# An antibody Fv against nitrogen regulatory protein P-II

The starting design is an antibody Fv that sits across helices and an adjoining loop of nitrogen regulatory protein P-II from Pseudomonadota. All structures and binding changes described here are computed, not measured in the lab.

Target: MNTGAPLTKVLVIICEEALEPLLSRDIVACGAKGYSVATVRGRGHRGVRDAQWLLSSNVRFEILCTPEEAQSIAEQVRGKYERNFGLVLFCMDASTLDGI

Starting design: VH: EVQLQQSGTVLARPGASVKMSCKASGYTFKNDFAHWVKQRPGQGLEWIGTILIEYSVVSYNQKFKGKAKLTAVTSASTAYMEVSSLTNEDSAVYYCTRPGIRDGKFYVYWGQGTSVTVSS VL: DVLMTQTPLSLPVSLGDQASISCRSSQSLVYSDGSRGIEWYLQKPGQSPKLLIYKASNRASGVPDRFSGSGSGTDFTLKISRVEAEDLGVYYCFQYFSGKTFGGGTKLEIK

Predicted structure:
């Protein structure tokens, strides 16, 4: 049972809406303890899809995780989907609010 | 050894629909994606859509949404594409293509193409 | 969609010449880990396309080493160091970074 590592990352995955059910399964299978999902529209900046997102439905996953979990999930998700479906990944740093 | 066998040539009338197939043999795909590609006579290649066969999850080129419908039968390792409301602009060779990994190496397999001719 | 502008449209060569084919994309094809979402294909007359290069610079299995791919950002090149008769046909670049788009093709043909 893993007991130690702090949840200091939010892994963000933006993907085509059609992938949502599969990506939900894959994220949990990779060990994620939970995630949130929202429908999103956006305009890309460097390394992110641009105006094409405005014309298609996308979802945004946010996964609070350890740095090791973020790396593992990202590697598996990129390896499976990146060539075949639309996908954007990045991490944000997080601080847990102690005492919760 | 690995083969993608596509269904045969179709002659169709305007307004009809055509359903074509792409069956894989000689390889068991772990993550079985099939892409469909259109090539009009004397012209280049145009991506239509992608299906993840095992789960029938589909992504379309927006241009073909509503025109093409991708389906699959996982137990037969067969992808299908139906093109509806046919016009002369739909006369093309349609390719099925599937990426795969064999012996640690990356491959992209292509079927032989299905020729569709729409005659008025 | 990402536009892929491929040049030249026609490339007449003599056997043994070097050939160079360019693709320019309307936006960068480079992922955050440095990999590049572009492939090169050859379609010989009467045949289906065949993968030559993936991730901009990796030769596919069975592709002779006279084929090489290079480039980053928006500019990508396929080179053939010594053209052989079996290399004749139409070359396509293909991007999968955002949407999926083929270049218009380059016909490699004998002078």
């Amino acid at each position: 049972m893993n007991t130690g590592a702090p949840l200091t990352k939010v892994l963000v995955i933006i993907c085509e809406e059609a992938l949502e059910p599969l990506l939900s399964r894959d994220i949990v299978a990779c060990g994620a303890k939970g995630y949130s999902v929202a429908t999103v529209r956006g305009r890309g900046h460097r390394g992110v899809r641009d105006a094409q997102w405005l014309l298609s439905s996308n979802v945004r996953f946010e996964i609070l995780c350890t740095p090791e979990e973020a790396q593992s999930i990202a590697e598996q998700v990129r390896g499976k989907y990146e060539r075949n479906f639309g996908l954007v990944l990045f991490c944000m740093d997080a601080s847990t609010l102690d005492g919760i | 050894e690995v083969q993608l066998q596509q269904s045969g040539t179709v002659l169709a009338r305007p307004g009809a629909s055509v359903k074509m197939s792409c069956k894989a043999s000689g390889y068991t795909f772990k993550n079985d994606f099939a892409h469909w590609v259109k090539q009009r006579p004397g012209q280049g290649l145009e991506w239509i859509g992608t299906i993840l066969i095992e789960y029938s999850v589909v992504s379309y080129n927006q241009k073909f949404k509503g025109k093409a419908k991708l389906t699959a039968v996982t137990s037969a390792s067969t992808a299908y594409m139906e093109v509806s409301s046919l016009t002369n602009e739909d006369s093309a060779v349609y390719y099925c293509t599937r990426p795969g990994i064999r012996d640690g190496k990356f491959y992209v397999y292509w079927g032989q193409g299905t020729s569709v001719t729409v005659s008025s | 969609d990402v536009l892929m502008t491929q040049t030249p449209l026609s490339l007449p060569v003599s056997l043994g010449d070097q050939a160079s084919i360019s693709c320019r994309s309307s936006q960068s094809l480079v992922y955050s880990d440095g990999s590049r979402g572009i492939e090169w294909y050859l379609q010989k007359p009467g045949q289906s396309p065949k993968l030559l290069i993936y991730k901009a610079s990796n030769r596919a299995s069975g592709v002779p080493d006279r084929f090489s791919g290079s480039g980053s950002g928006t500019d990508f090149t396929l080179k053939i160091s010594r053209v052989e008769a079996e290399d004749l046909g139409v070359y396509y670049c293909f991007q999968y970074f955002s949407g999926k788009t083929f270049g218009g093709g380059t016909k490699l043909e004998i002078k």

Numbering is sequential along each chain, rather than by an antibody scheme. Heavy-chain Phe33, Thr50, Val57 and Ser59 surround target Phe85, while heavy-chain His35 and light-chain Lys100 hydrogen-bond to target Asn84. Target Arg83 forms a salt bridge with light-chain Glu39 and a hydrogen bond with light-chain Tyr41. Each step is compared with the parent sequence, the best design up to that point.

Step 1. Heavy-chain Val57Trp and Val108Lys with light-chain Phe94Gln give a large predicted loss. No reliable pose emerges. Tryptophan may be too bulky for valine's place against target Ala18, Leu19 and Phe85, and lysine may repel nearby target Arg83. The parent sequence stays.

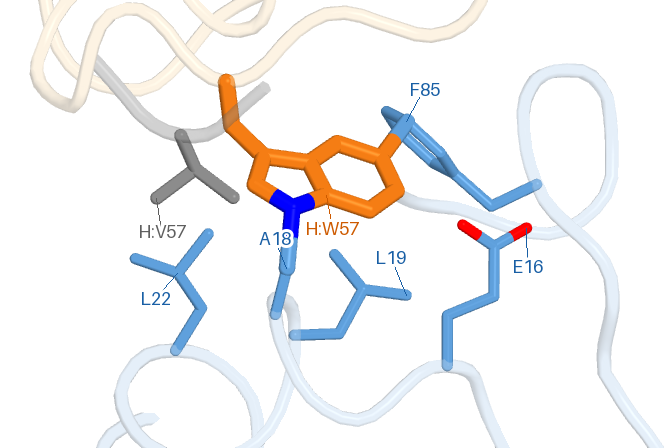
Heavy-chain Val57Trp near target Ala18, Leu19 and Phe85, with the old side chain gray, the new orange and target residues blue. These views use one predicted model apiece and draw its polar contacts as dashes; a bond that most other predictions lack is treated as absent in the text.

Step 2. Light-chain Gln27Leu and Tyr31Lys are predicted to be tolerated, without gain. Lysine keeps tyrosine's contact with target Glu82 and adds a salt bridge, while the leucine has no steady partner. The charge pair may only repay the cost of shedding water. Neither replacement is kept.

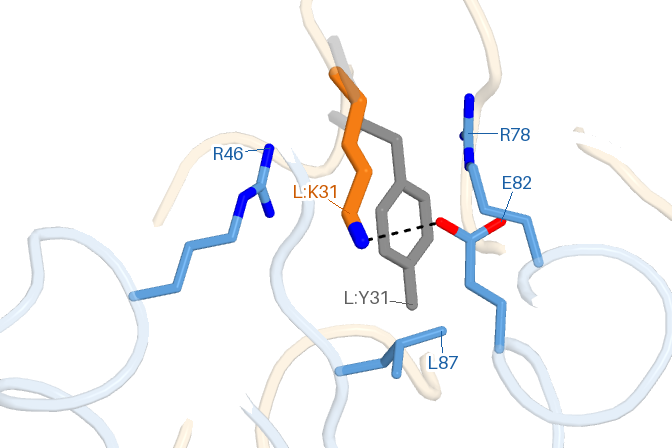
Light-chain Tyr31Lys with target Arg46, Arg78 and Glu82.

Step 3. Heavy-chain Phe33Leu with light-chain Tyr96Phe and Phe97Gln is predicted to weaken binding sharply, and is dropped. The variant cannot be placed with confidence. Heavy-chain Phe33 lies against target Tyr81, Asn84 and Phe85, a largely aromatic surface that leucine may cover poorly, though the other replacements could contribute.

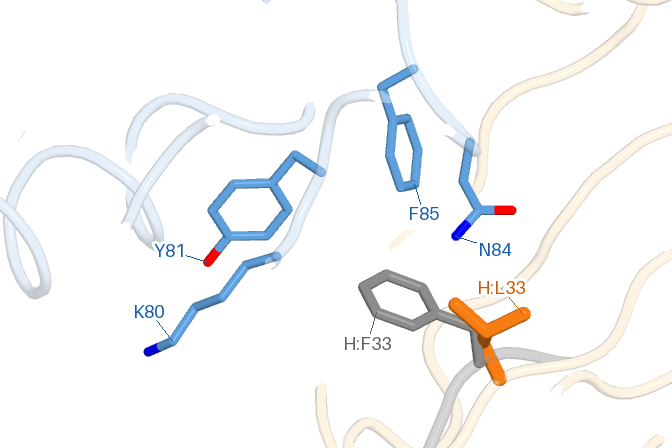
Heavy-chain Phe33Leu with target Tyr81, Asn84 and Phe85.

Step 4. Heavy-chain Thr50Tyr with light-chain Phe94Glu is predicted to be highly damaging, so the parent sequence stands. Without a dependable pose, the cause is uncertain. Tyrosine may crowd target Phe85 where the small threonine fits, and glutamate may be costly to bury.

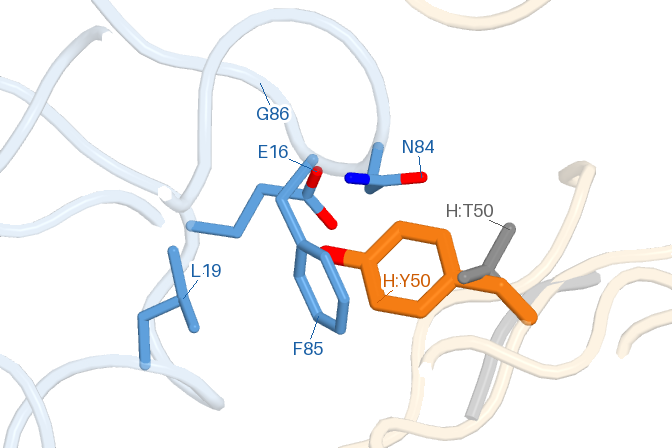
Heavy-chain Thr50Tyr, laid onto the earlier pose, with target Asn84 and Phe85.

Step 5. For light-chain Tyr31His, Ser32Asn and Tyr96Phe, the predicted effect is negative. Histidine touches target Arg78 instead of Glu82, and phenylalanine lies against target Glu82 and Arg83. Asparagine loses serine's hydrogen bond to target Arg78, one plausible cost. None is retained.

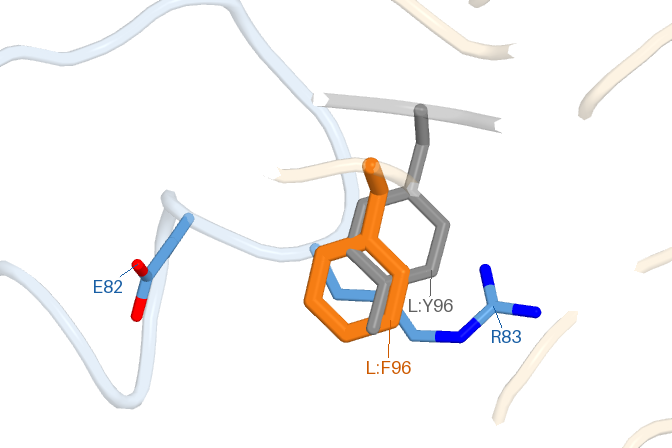
Light-chain Tyr96Phe with target Glu82 and Arg83.

Step 6. Light-chain Glu39Asp and Phe94His bring a large predicted loss and are discarded. Target Arg83 keeps its salt bridge and gains a backbone hydrogen bond from light-chain Lys100, but loses its bond to light-chain Tyr41 and its faint contact with the replaced phenylalanine. The shorter acid may hold the arginine in a poorer position.

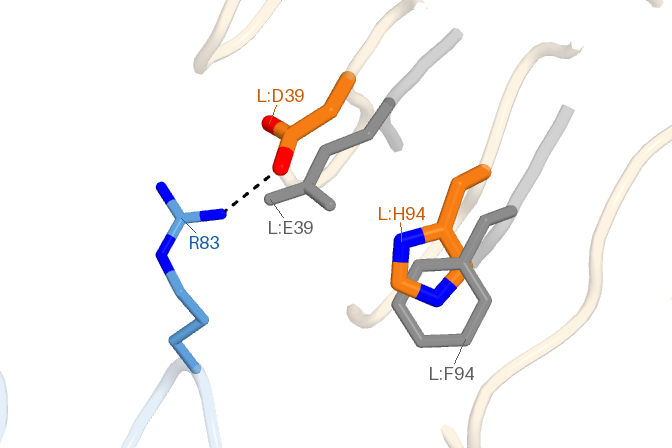
Light-chain Glu39Asp and Phe94His with target Arg83.

Step 7. Heavy-chain Tyr55Glu and light-chain Leu29Tyr are predicted to strengthen binding, and both enter the parent sequence. Glutamate still touches target Leu22, and its negative charge now pairs with target Arg25. The new tyrosine reaches target Arg46, and heavy-chain Phe33 picks up target Lys80. Either replacement could account for the gain.

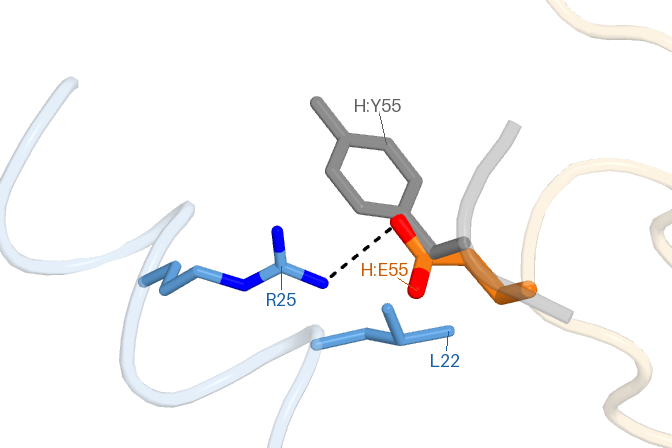
Heavy-chain Tyr55Glu with target Leu22 and Arg25.

Step 8. Heavy-chain Glu55Tyr and light-chain Tyr29Phe leave predicted binding about level and are not adopted. The contacts just gained with target Arg25, Arg46 and Lys80 disappear. Perhaps in compensation, light-chain Tyr31 hydrogen-bonds to the backbone of target Leu89, and light-chain Phe97 meets target Glu82. The salt bridge seems dispensable here.

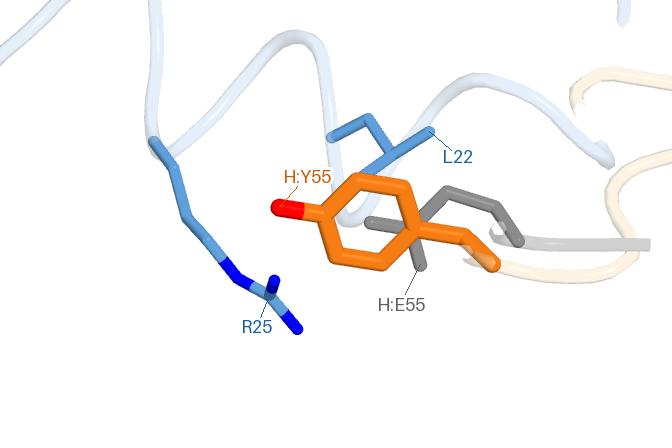
Heavy-chain Glu55Tyr with target Leu22 and Arg25.

Step 9. Heavy-chain Phe33Thr, His35Gln and Leu52Val are predicted to weaken binding greatly, and are rejected. Threonine and glutamine both hydrogen-bond to target Asn84, and valine touches target Leu22 and Phe85. These apparently cannot replace the phenylalanine ring's broad contact with target Lys80, Tyr81, Asn84 and Phe85.

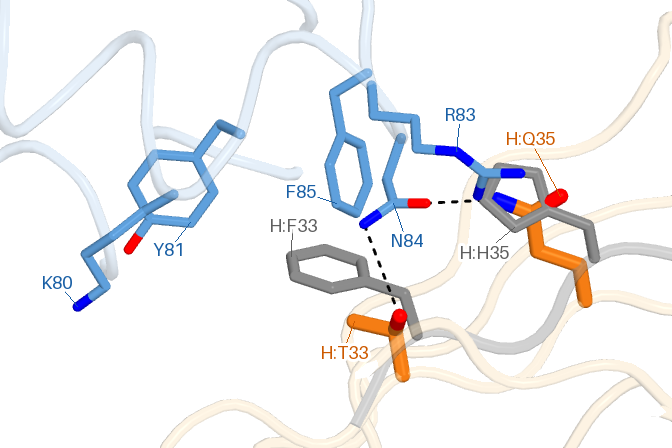
Heavy-chain Phe33Thr and His35Gln with target Tyr81, Asn84 and Phe85.

Step 10. Heavy-chain Thr50Asp and Val57Gly with light-chain Glu39Asp have a strongly negative predicted effect, leaving the parent sequence unchanged. The pose is unresolved. Plausibly, a charge beside target Phe85 is unwelcome, and glycine removes nonpolar contact with target Ala18, Leu22 and Phe85.

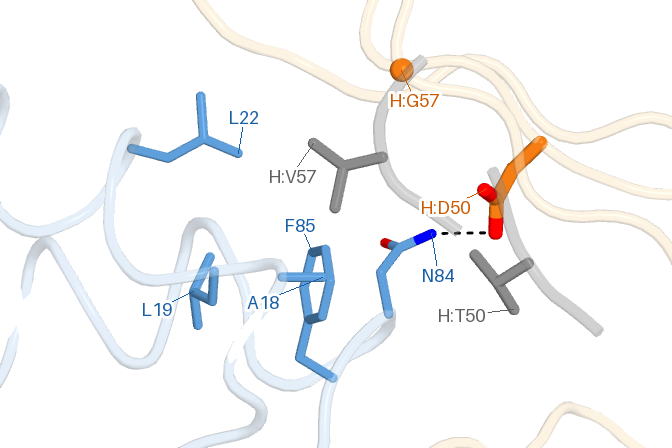
Heavy-chain Val57Gly and Thr50Asp with target Ala18, Leu22 and Phe85.

Step 11. Heavy-chain Thr50Val and Arg102Asp yield a predicted gain and are carried forward. Valine loses threonine's contact with target Asn84 but stays on Phe85, whose ring may prefer a methyl to a hydroxyl. Neither the arginine nor the aspartate steadily touches the target, although the charge reversal could suit this arginine-rich site from a distance.

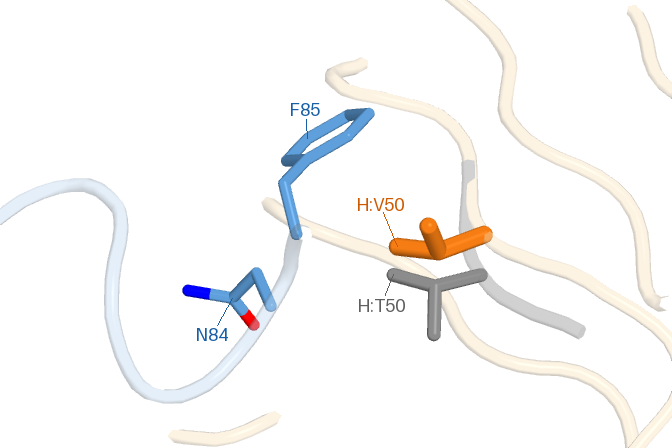
Heavy-chain Thr50Val with target Asn84 and Phe85.

Step 12. Heavy-chain Pro99Asn and Val108Gln are predicted to be neutral and are not kept. Target Asn84 gains a hydrogen bond with the new asparagine and contact with heavy-chain Val50, while glutamine only grazes target Arg83, as valine does. The added bond may merely replace one to water.

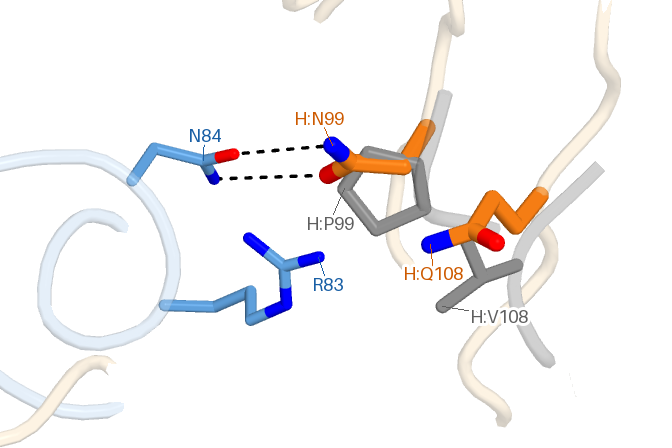
Heavy-chain Pro99Asn and Val108Gln with target Arg83 and Asn84.

Step 13. Heavy-chain Val50His and Leu52Tyr are predicted to be severely damaging and are set aside. Histidine stays on target Phe85 and hydrogen-bonds to the Asn84 backbone, while tyrosine rests on target Leu22 and Lys80. These added contacts do not explain the loss; burying a larger, polar ring in valine's place might.

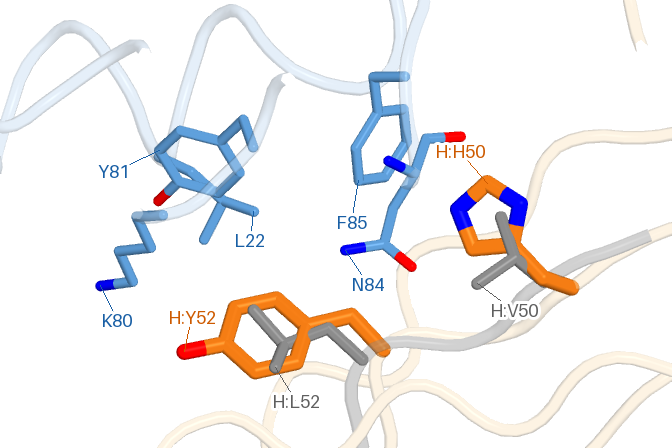
Heavy-chain Val50His and Leu52Tyr with target Leu22, Lys80, Asn84 and Phe85.

Step 14. Heavy-chain Val50Thr and Glu55Tyr with light-chain Tyr29Leu, all reversions, produce a predicted loss. The salt bridge to target Arg25 and contact with Arg46 vanish, and a hydroxyl returns beside target Phe85. The parent sequence keeps its three residues, which appear useful as a group.

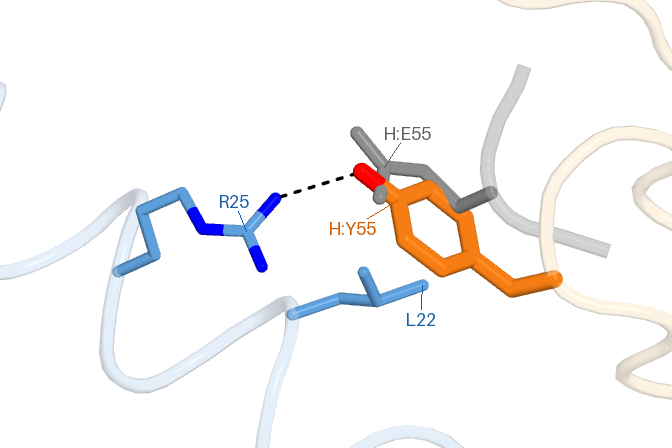
Heavy-chain Glu55Tyr beside target Leu22 and Arg25.

Step 15. Heavy-chain Val57Ile and Val108Tyr with light-chain Glu39Gln cause a large predicted loss and are dropped. Isoleucine preserves valine's contacts, and the new tyrosine only brushes the target. Target Arg83, however, loses both its salt bridge and its bond to light-chain Tyr41, making the missing negative charge the likeliest cause.

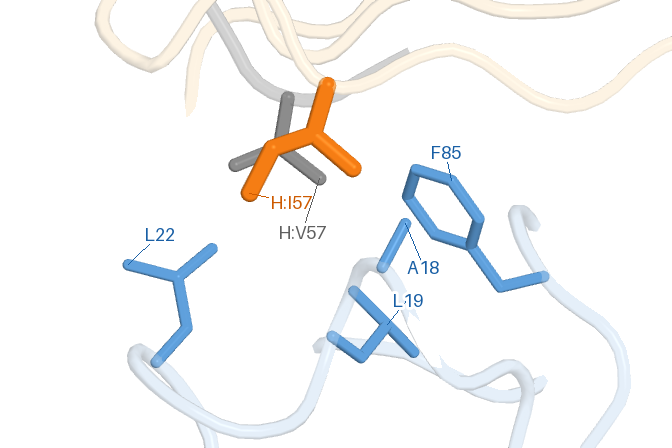
Heavy-chain Val57Ile with target Ala18, Leu22 and Phe85.

Step 16. Heavy-chain Leu52Tyr with light-chain Val30Leu and Tyr31Phe is predicted to be advantageous, and all three join the parent sequence. Where leucine only skims target Leu22, tyrosine spans Leu22, Lys80, Tyr81 and Phe85 and hydrogen-bonds to Lys80. Light-chain Phe31 trades target Arg78 for nonpolar Val88 and Phe90, while light-chain Leu30 remains peripheral. Either ring may help, and the result suggests that histidine drives the loss in step 13.

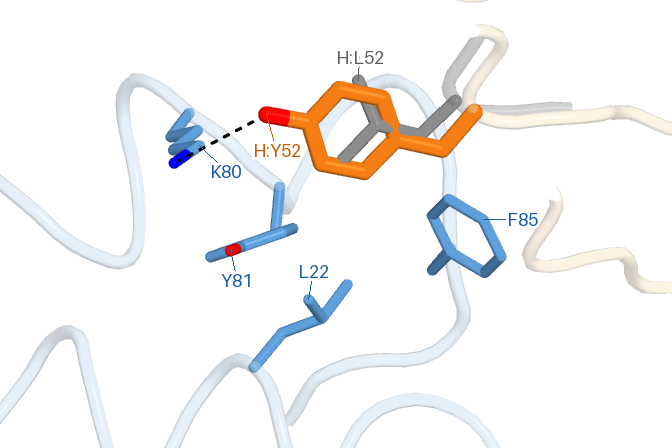
Heavy-chain Leu52Tyr with target Leu22, Lys80, Tyr81 and Phe85.

Step 17. Heavy-chain Val58Ile and Ser59Pro with light-chain Glu39Gln are predicted to weaken binding and are not retained. The Fv takes a different pose, with the isoleucine out of steady contact. Proline lacks serine's hydrogen bond to target Glu16, and glutamine again forfeits the salt bridge to target Arg83; both losses may matter.

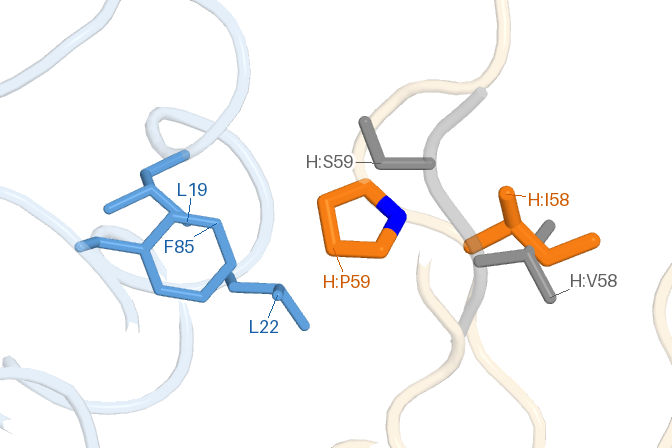
Heavy-chain Ser59Pro and Val58Ile with target Leu19, Leu22 and Phe85, the old binder laid onto the new pose.

Step 18. For heavy-chain Val50Ile and Val108Thr, the predicted effect is negative, and neither is kept. Isoleucine still touches target Asn84 and Phe85, and threonine has no steady partner. The pose shifts, loosening heavy-chain His35 from target Asn84, heavy-chain Tyr52 from target Phe85 and light-chain Phe31 from target Phe90. Isoleucine's extra carbon may act as a wedge.

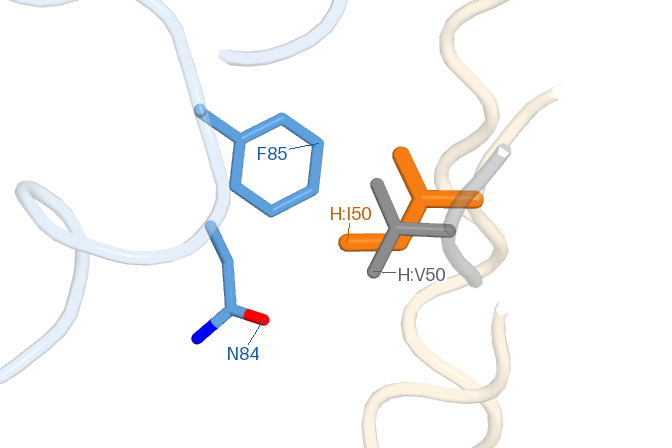
Heavy-chain Val50Ile with target Asn84 and Phe85.

The best design comes from step 16, with a confidently modelled interface and a large predicted gain over the start. It carries heavy-chain Thr50Val, Leu52Tyr, Tyr55Glu and Arg102Asp, and light-chain Leu29Tyr, Val30Leu and Tyr31Phe.

Final design: VH: EVQLQQSGTVLARPGASVKMSCKASGYTFKNDFAHWVKQRPGQGLEWIGVIYIEESVVSYNQKFKGKAKLTAVTSASTAYMEVSSLTNEDSAVYYCTRPGIDDGKFYVYWGQGTSVTVSS VL: DVLMTQTPLSLPVSLGDQASISCRSSQSYLFSDGSRGIEWYLQKPGQSPKLLIYKASNRASGVPDRFSGSGSGTDFTLKISRVEAEDLGVYYCFQYFSGKTFGGGTKLEIK

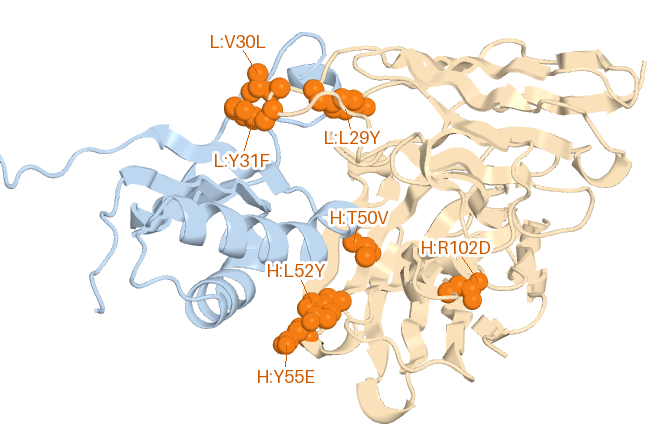
The final complex, target pale blue and binder pale orange, with side chains that differ from the start as orange spheres.

The predictions favor a binder built around target Arg83, Asn84 and Phe85, although no replacement is tested alone. For Arg83, they favor a full-length acid, light-chain Glu39, backed by light-chain Tyr41. Asn84 suits hydrogen-bonding partners such as heavy-chain His35 and light-chain Lys100. Phe85 suits aromatic rings at heavy-chain 33 and 52 and compact valines at heavy-chain 50 and 57.

At the edges, the favored design sets heavy-chain Ser59 against target Glu16, light-chain Phe31 against target Val88 and Phe90 and, less critically, heavy-chain Glu55 against target Arg25. The predictions argue against shortening or neutralizing light-chain Glu39, removing the heavy-chain Phe33 ring, or putting bulk or charge at heavy-chain 50. An extra polar contact does not by itself ensure a predicted gain.